# Recognition of a bacterial transglutaminase by a nanobody

The target was a transglutaminase from Betaproteobacteria.

Target sequence: MLLIANWYATASPDLALLQQQLVARFGPARINLLHDWGRLVASASTLSDAEKLRRINDFFNQNIGFDDDRAIWQESDYWATPLETIGRGRGDCEDFAIAKYFSLQLAGVPVRKMRLIYVRASTPTATGTAQQAHMVLAYYANARAEPVLLDNLQGSIQPASRRRDLQPVFSFNGEGIYPGIAGTTTASAGPLGRLSRWERLLQRARSEGFH

Starting nanobody, numbered sequentially along the chain: QVQLQESGGGLVQPGSSLRLSCAASGFTFSDYNMHWVRQAPGKGPEWVSIISYDGDFTNYATSVKGRFSISRDNPSKTLYLQMNSLRPEDSAVYYCARLKGWIMPTDDADLEYYYRGQGTQVTVSS

Structure prediction before any mutation:
Amino acid sequence: MLLIANWYATASPDLALLQQQLVARFGPARINLLHDWGRLVASASTLSDAEKLRRINDFFNQNIGFDDDRAIWQESDYWATPLETIGRGRGDCEDFAIAKYFSLQLAGVPVRKMRLIYVRASTPTATGTAQQAHMVLAYYANARAEPVLLDNLQGSIQPASRRRDLQPVFSFNGEGIYPGIAGTTTASAGPLGRLSRWERLLQRARSEGFH
Amino acid sequence: QVQLQESGGGLVQPGSSLRLSCAASGFTFSDYNMHWVRQAPGKGPEWVSIISYDGDFTNYATSVKGRFSISRDNPSKTLYLQMNSLRPEDSAVYYCARLKGWIMPTDDADLEYYYRGQGTQVTVSS
Repeated sequence: MLLIANWYATASPDLALLQQQLVARFGPARINLLHDWGRLVASASTLSDAEKLRRINDFFNQNIGFDDDRAIWQESDYWATPLETIGRGRGDCEDFAIAKYFSLQLAGVPVRKMRLIYVRASTPTATGTAQQAHMVLAYYANARAEPVLLDNLQGSIQPASRRRDLQPVFSFNGEGIYPGIAGTTTASAGPLGRLSRWERLLQRARSEGFH
Repeated sequence: QVQLQESGGGLVQPGSSLRLSCAASGFTFSDYNMHWVRQAPGKGPEWVSIISYDGDFTNYATSVKGRFSISRDNPSKTLYLQMNSLRPEDSAVYYCARLKGWIMPTDDADLEYYYRGQGTQVTVSS
């Protein structure tokens, strides 16, 4: 009863508006998935951060197909909102990380504890190593803590120390864009493409009803 | 073992230019973003600049933006800081720096988050 006012005060998206847009853009096939997502976010809001991470990670990994047309050879020019990812039922690693980020924020995880991190991923080859663009979601339980990483390519949530194959290049969240994992220094409005994709994604998310 | 060695500091007059260099070894230089951090006598450290691993992204503290330019040469494993229009308040020990890991700095100027060298002294006085 009282929680209805608190729900709206925590900037929950209008589910009716999301459903109208989902049907108009992607058809009715995934209406139930959208409602399942809405119920998940609402029910997770009172759980520990660890439970929020587990449940939201599992939701996307179990319900969204990984895009066979991965951008490892050609980086994707388009980053999807959670609505777009749910509506299509598919996504690449950026789409998974971004959808999880917004879902956790809506479930009450503070923005300051989360970073989307654009990384270089090193993979051994016959002649050395290959470098690939990738994106992960980092969660920091507290200041000076080693983060855990949500990475759809690794299956489980792991501490960053287990990911020696990854080197951070940029990180970002709703508060700003940061070089590497810098804490208080914001990136200039200079990095072409990546800044533009994040800004365009934020604009679409706001028009969809996300805050 | 990560090793960083800064050079190119000196005593100069206001308005002068200096170019700092940093020789890196003990790690794959081209895999890491690099930083400059400075510390004036009796003051806390101040973050100065970052350059991405490939050189395509740079950023600067507001106190030096427009006057300083960070660059790198990955084949020679060398980081540079071109300092133009130097002012007395730029006087400091300058450190070439690389972040140690994934822990988010609470203060980007906090040298404990970085591997760094011994530093090079820059003194700007009339």

Every structure and effect described here came from computational prediction, and none was measured.

## Step 1: P105Y and D108Q

In the binder's CDR3, Pro105 rested on target Ala182, while Asp108 hydrogen-bonded to the target backbone from Gly183 to Thr185. The predicted effect of replacing both was negative. The variant could not be placed reliably, so the loss of those bonds was only a possible cause.

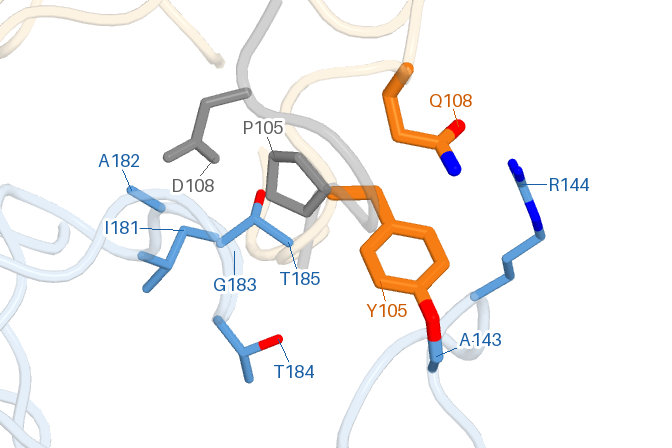
P105Y and D108Q near target Ala182 to Thr185, with old side chains gray, new ones orange and target residues blue. The close-ups each come from a single predicted structure, whose polar contacts are dashed; some don't hold up in repeat predictions, and the text doesn't count them.

## Step 2: Y53R and D108S

Binder Tyr53 lay against target Arg120 and Val169, and binder Asp108 held the target's Gly183 loop. This pair came out behind the starting design, with no dependable binding geometry. Arginine may have repelled target Arg120, and serine probably could not reproduce a carboxylate's hydrogen bonds.

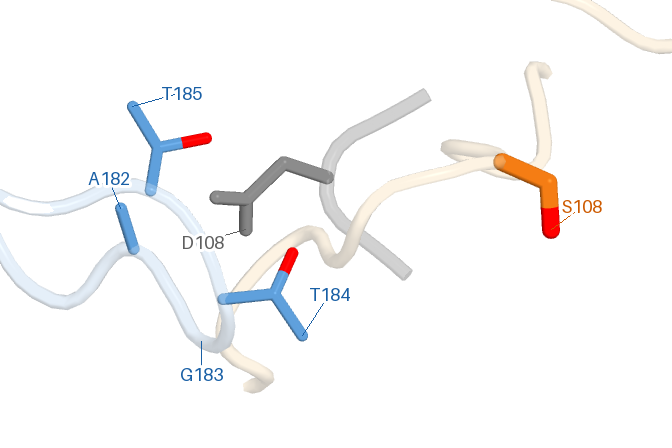
D108S, overlaid on the earlier pose, beside target Ala182 to Thr185.

## Step 3: S30W and N33L

In the binder's CDR1, the Ser30 backbone hydrogen-bonded to target Arg120, and Asn33 to the backbone of target Val169. The prediction put the variant behind and left its placement uncertain. Leucine's side chain cannot hydrogen-bond, although the bulky tryptophan could also have been responsible.

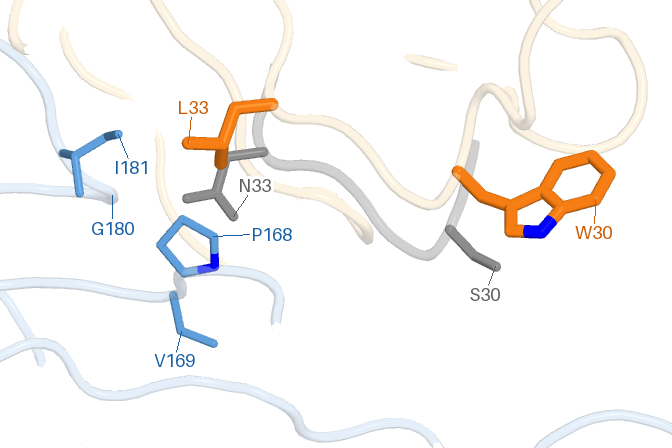
N33L and S30W, with target Pro168, Val169, Gly180 and Ile181.

## Step 4: I103L and M104L

Binder Ile103 touched target Arg144, and binder Met104 met target Arg115, Tyr140 and Gly183. The two leucines had a negative predicted effect and gave no trustworthy complex. Since both positions stayed hydrophobic, side-chain shape may have mattered.

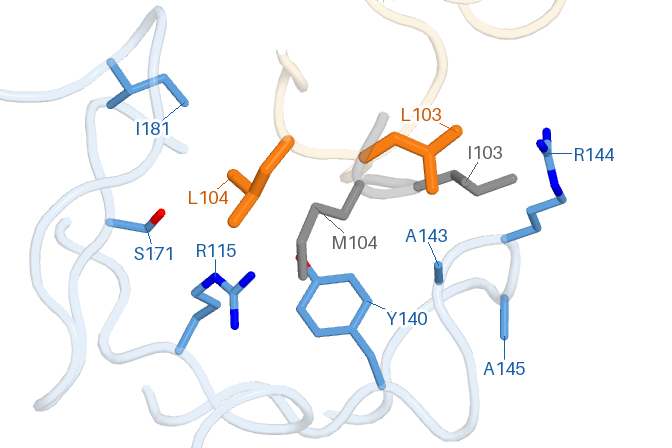
I103L and M104L near target Arg115, Tyr140 and Arg144.

## Step 5: I103Y and M104Y

The same binder residues, facing target Arg144, Arg115 and Tyr140, became tyrosines. The starting design stayed ahead in the prediction. The rings may have been too large, but there was no reliable pose to confirm this.

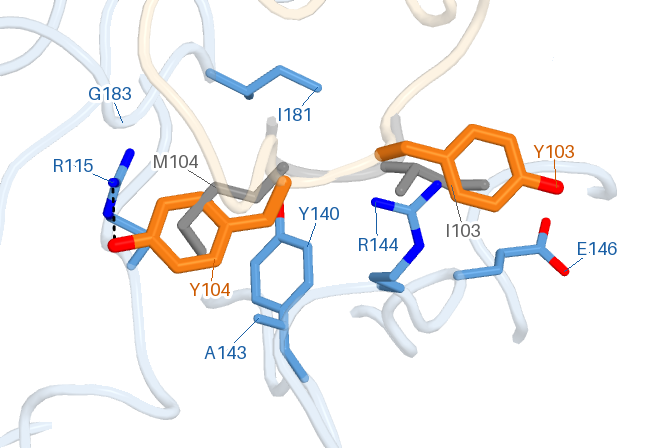
I103Y and M104Y near target Arg115, Tyr140 and Arg144.

## Step 6: D31N and M104I

Binder Asp31 formed a salt bridge with target Arg120, and binder Met104 contacted target Arg115, Tyr140 and Gly183. The predicted effect was strongly positive, and the variant became the running best.

Asn31 only grazed target Arg120 and its neighbors, Ile104 stayed against target Arg115 and Tyr140, and binder Tyr113 lost a hydrogen bond to target Arg144. These contacts did not explain the gain, though the less flexible isoleucine may have steadied CDR3.

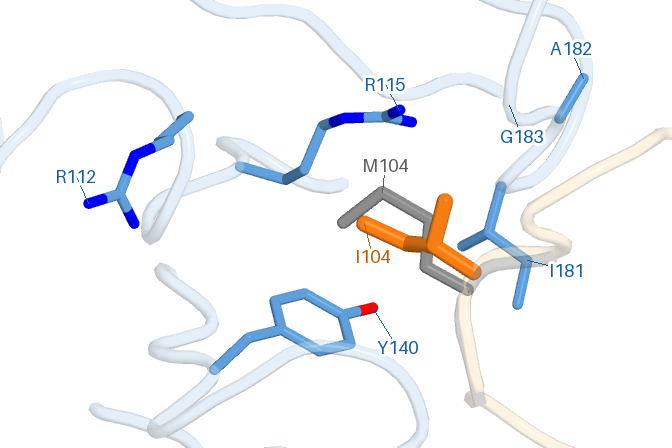
M104I beside target Arg115, Tyr140 and Ile181.

## Step 7: N31D and Y53W

Binder Asn31 lightly touched target Arg120, while binder Tyr53 leaned on that arginine and target Val169. The variant fell far behind the running best in the prediction. The salt bridge returned and Trp53 kept the same partners, but binder Asn59 lost its hydrogen bond to the target's Thr186 backbone. The larger ring may have displaced CDR2, or a charge may have suited position 31 poorly.

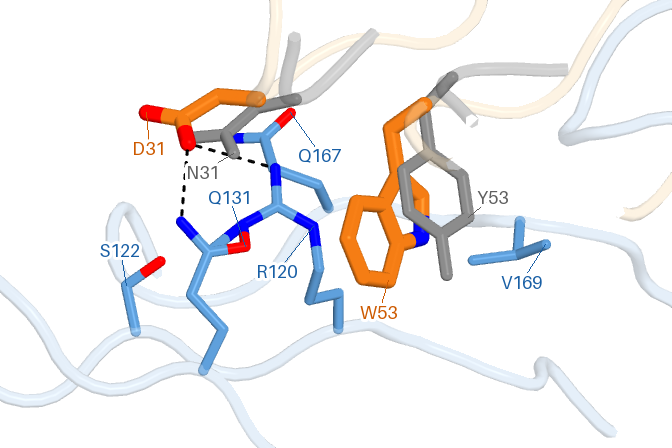
N31D and Y53W near target Arg120, Gln131 and Val169.

## Step 8: L99P and I103R

Binder Leu99 brushed target Ile181, and binder Ile103 lay against target Arg144 and Ala145. The pair came out ahead in the prediction and joined the running best.

Pro99 made no consistent contact, whereas Arg103 hydrogen-bonded to the target's Arg144 backbone and lay along Ala145 and Glu146. Binder Asn31 and Asn33 also settled against target Arg120 and Val169, respectively. Arginine plausibly suited this polar loop, and proline may have stiffened CDR3, but their contributions were not separated.

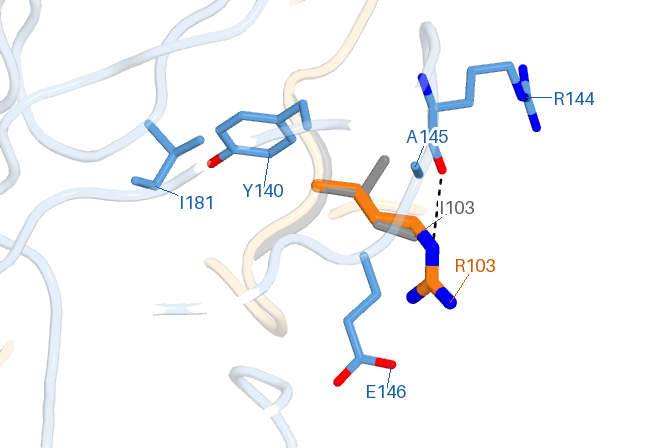
I103R beside target Arg144, Ala145 and Glu146.

## Step 9: N33S and R103Y

Binder Asn33 and Arg103 hydrogen-bonded to the target backbone at Val169 and Arg144, respectively. Replacing them had a strongly negative predicted effect. Ser33 kept its bond, but Tyr103 found no stable partner, and the binder shifted, breaking the bond from its Asn31 to target Gln131. Losing the arginine's hold was one plausible cause.

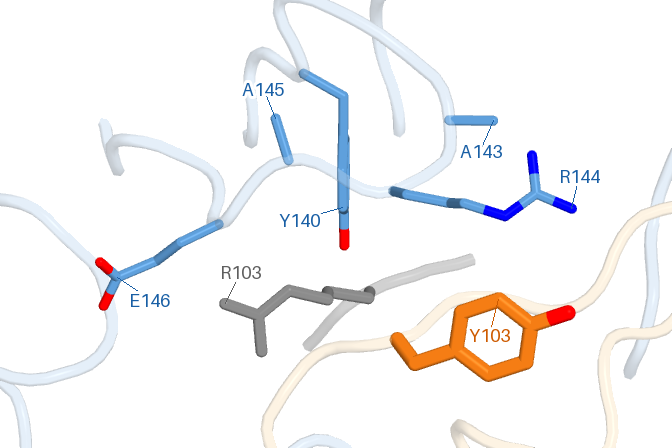
R103Y with target Arg144, Ala145 and Glu146.

## Step 10: P105S and Y113K

Binder Pro105 sat on target Ala182, while binder Tyr113 had no lasting contact. The prediction placed this variant far behind. Ser105 merely skimmed target Ala143, and the binder moved, weakening its CDR1 contacts with target Arg120, Gln131 and Gln167. Proline's ring may have maintained a loop shape that oriented the whole binder.

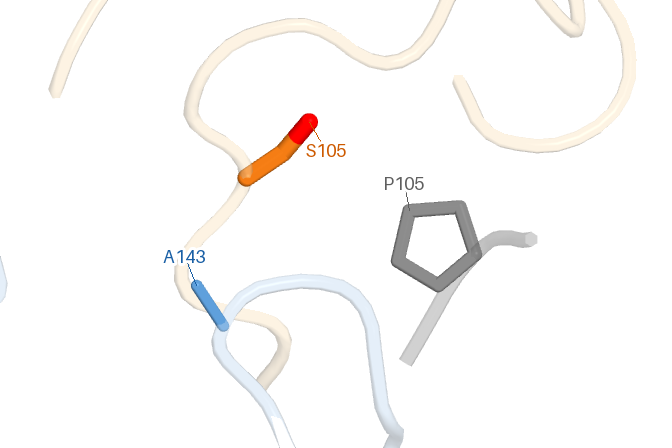
P105S near target Ala143, with the earlier binder overlaid on the new pose.

## Step 11: I104M and P105Q

Binder Ile104 nestled against target Arg115, Tyr140 and Ile181, and binder Pro105 against target Ala182. The predicted effect was large and negative. The new residues kept those partners except Ile181, yet the binder changed position and its Asn31 lost the bond to target Gln131. Two more flexible residues may have loosened CDR3.

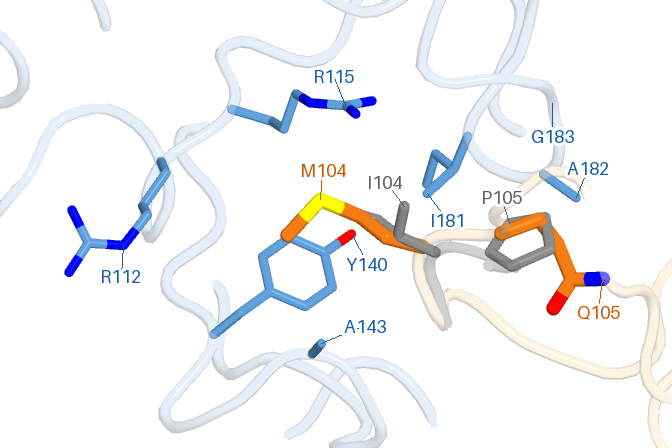
I104M and P105Q near target Arg115, Tyr140, Ile181 and Ala182.

## Step 12: T28H and D56Y

Neither Thr28 nor Asp56 of the binder touched the target consistently. The predicted effect was about neutral, and the running best was retained. His28 just reached target Gln131 and Tyr56 remained unengaged, suggesting that both positions were peripheral.

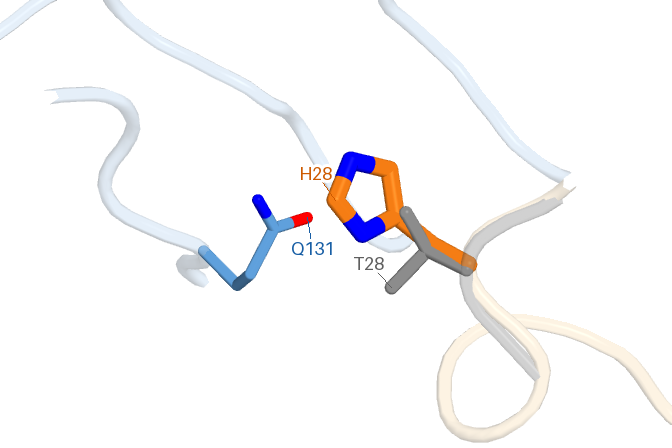
T28H near target Gln131.

## Step 13: N31E and R103Y

Binder Asn31 hydrogen-bonded to target Arg120 and Gln131, and binder Arg103 to the target's Arg144 backbone. The variant came out far behind in the prediction. In a shifted pose, Glu31 only grazed target Gln167, while Tyr103 lay along target Arg144 to Glu146 without the bond. Hydrogen bonds lost at either site could have accounted for the decline.

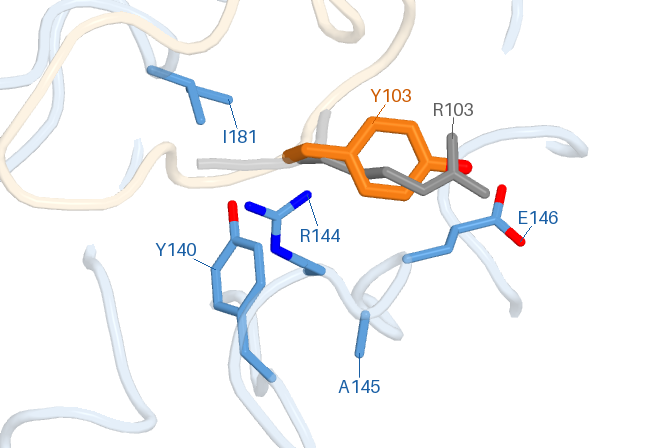
R103Y with target Tyr140 and Arg144 to Glu146.

## Step 14: N31F and P105S

Binder Asn31 bridged target Arg120 and Gln131, and binder Pro105 touched target Ala182. A strongly negative effect was predicted. Phe31 met the same two partners without hydrogen bonds, and Ser105 scarcely reached target Gly183. Lost polar pairing, a looser CDR3 or both may have been responsible.

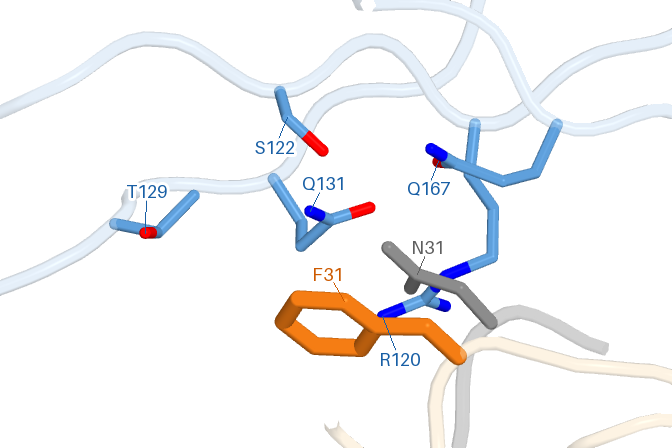
N31F among target Arg120, Gln131 and Gln167.

## Step 15: R103L and P105G

Binder Arg103 engaged the target's Arg144 loop, and binder Pro105 contacted target Ala182. This pair trailed far behind in the prediction, with no credible placement. Leucine lacks arginine's hydrogen-bond donors and glycine frees the backbone, so either could have unsettled CDR3.

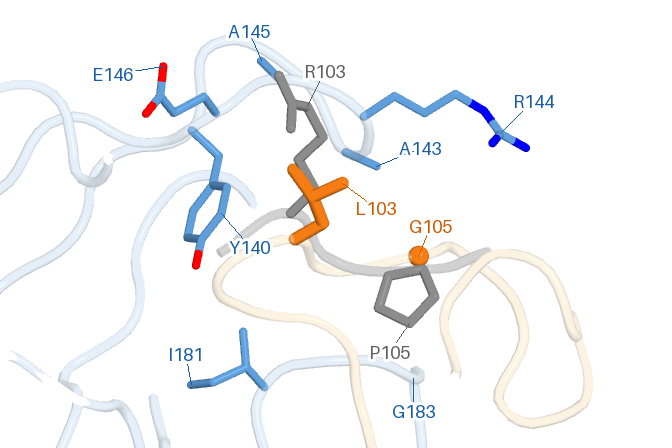
R103L and P105G near target Arg144, Glu146 and Gly183.

## Step 16: N33S and Y113W

Binder Asn33 bonded to the target's Val169 backbone, whereas binder Tyr113 had no regular partner. The predicted effect was sharply negative. Ser33 lost the bond and touched target Pro179, while Trp113 stayed unengaged. Binder Asp108 also lost its bond to the target's Thr185 backbone. A new salt bridge from binder Asp110 to target Arg144 apparently could not compensate.

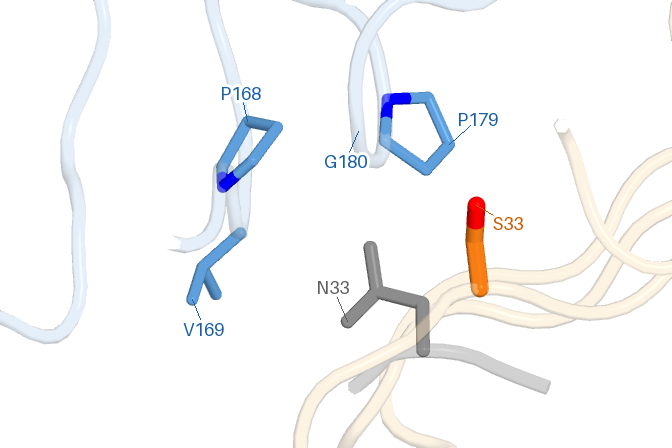
N33S near target Val169 and Pro179.

## Step 17: N31Y and D56L

Binder Asn31 bonded to target Arg120 and Gln131, while binder Asp56 had no firm contact. The running best remained far ahead in the prediction. Tyr31 kept only the Gln131 hydrogen bond, Leu56 found no partner, and binder Asn33 no longer pressed against target Val169. The ring may have been too bulky for CDR1 to sit closely.

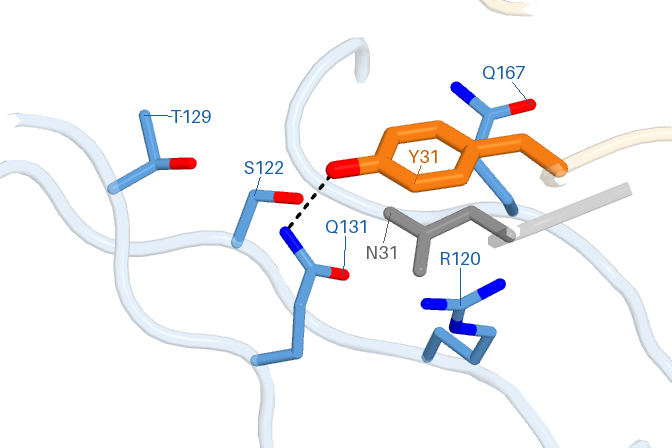
N31Y among target Arg120, Gln131 and Gln167.

## Step 18: D56Q and F57Y

Binder Asp56 lacked a steady partner, while binder Phe57 covered target Phe170, Pro179, Ala187, Ser188 and Leu192. The variant came out about level in the prediction and was not carried forward. Gln56 brushed target Leu192, and Tyr57 kept the ring's contacts while adding a hydrogen bond to the target's Thr186 backbone. The shared aromatic ring probably mattered more than the hydroxyl.

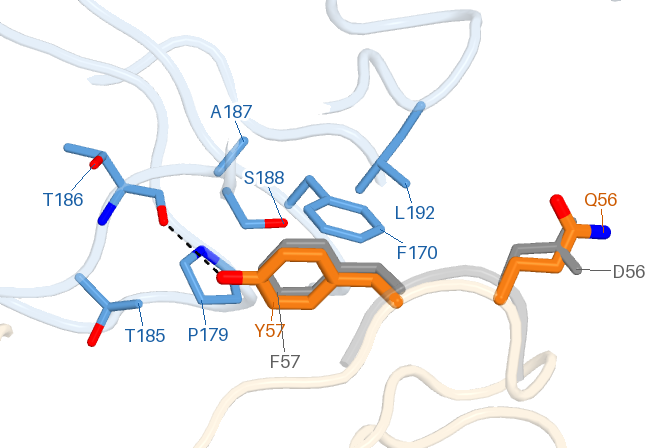
F57Y and D56Q near target Phe170, Pro179, Thr186 and Leu192.

## The resulting design and the target's preferences

The overall best arose in step 8. With D31N, L99P, I103R and M104I, it stood far ahead of the start in the prediction, and its interface was modelled with confidence.

Final sequence: QVQLQESGGGLVQPGSSLRLSCAASGFTFSNYNMHWVRQAPGKGPEWVSIISYDGDFTNYATSVKGRFSISRDNPSKTLYLQMNSLRPEDSAVYYCARPKGWRIPTDDADLEYYYRGQGTQVTVSS

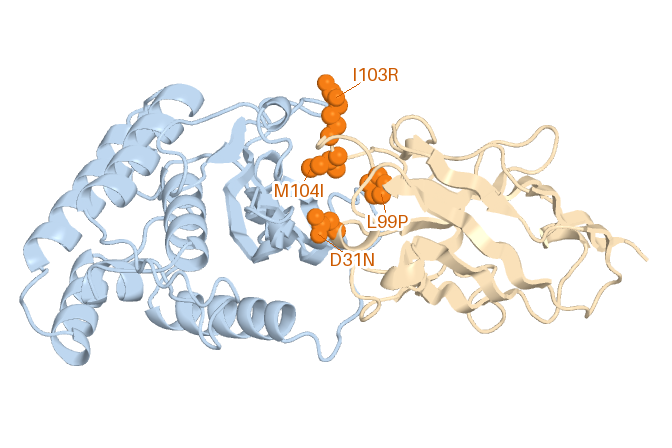
The final complex, with the target pale blue, the binder pale orange and side chains changed from the start as orange spheres.

In the binder's CDR3, the predictions favored arginine at 103 to reach the target's Arg144 backbone, branched isoleucine at 104 against target Arg115 and Tyr140, proline at 105, and aspartate at 108 to hold target Gly183 to Thr185. Binder Trp102, never replaced, occupied a hydrophobic patch including target Ile117, Leu149 and Leu166.

In CDR1, they favored compact, neutral amides at 31 and 33, the first bonding to target Arg120 and Gln131 and the second to the target's Val169 backbone. In CDR2, either phenylalanine or tyrosine at 57 suited target Phe170 and Pro179.

Because replacements came in pairs, these preferences remained inferences. Within that limit, the predictions favored avoiding acidic or aromatic residues at binder position 31, leucine or tyrosine at 103 and 104, and replacements that gave up Pro105 or the hydrogen bonds to the target's backbone.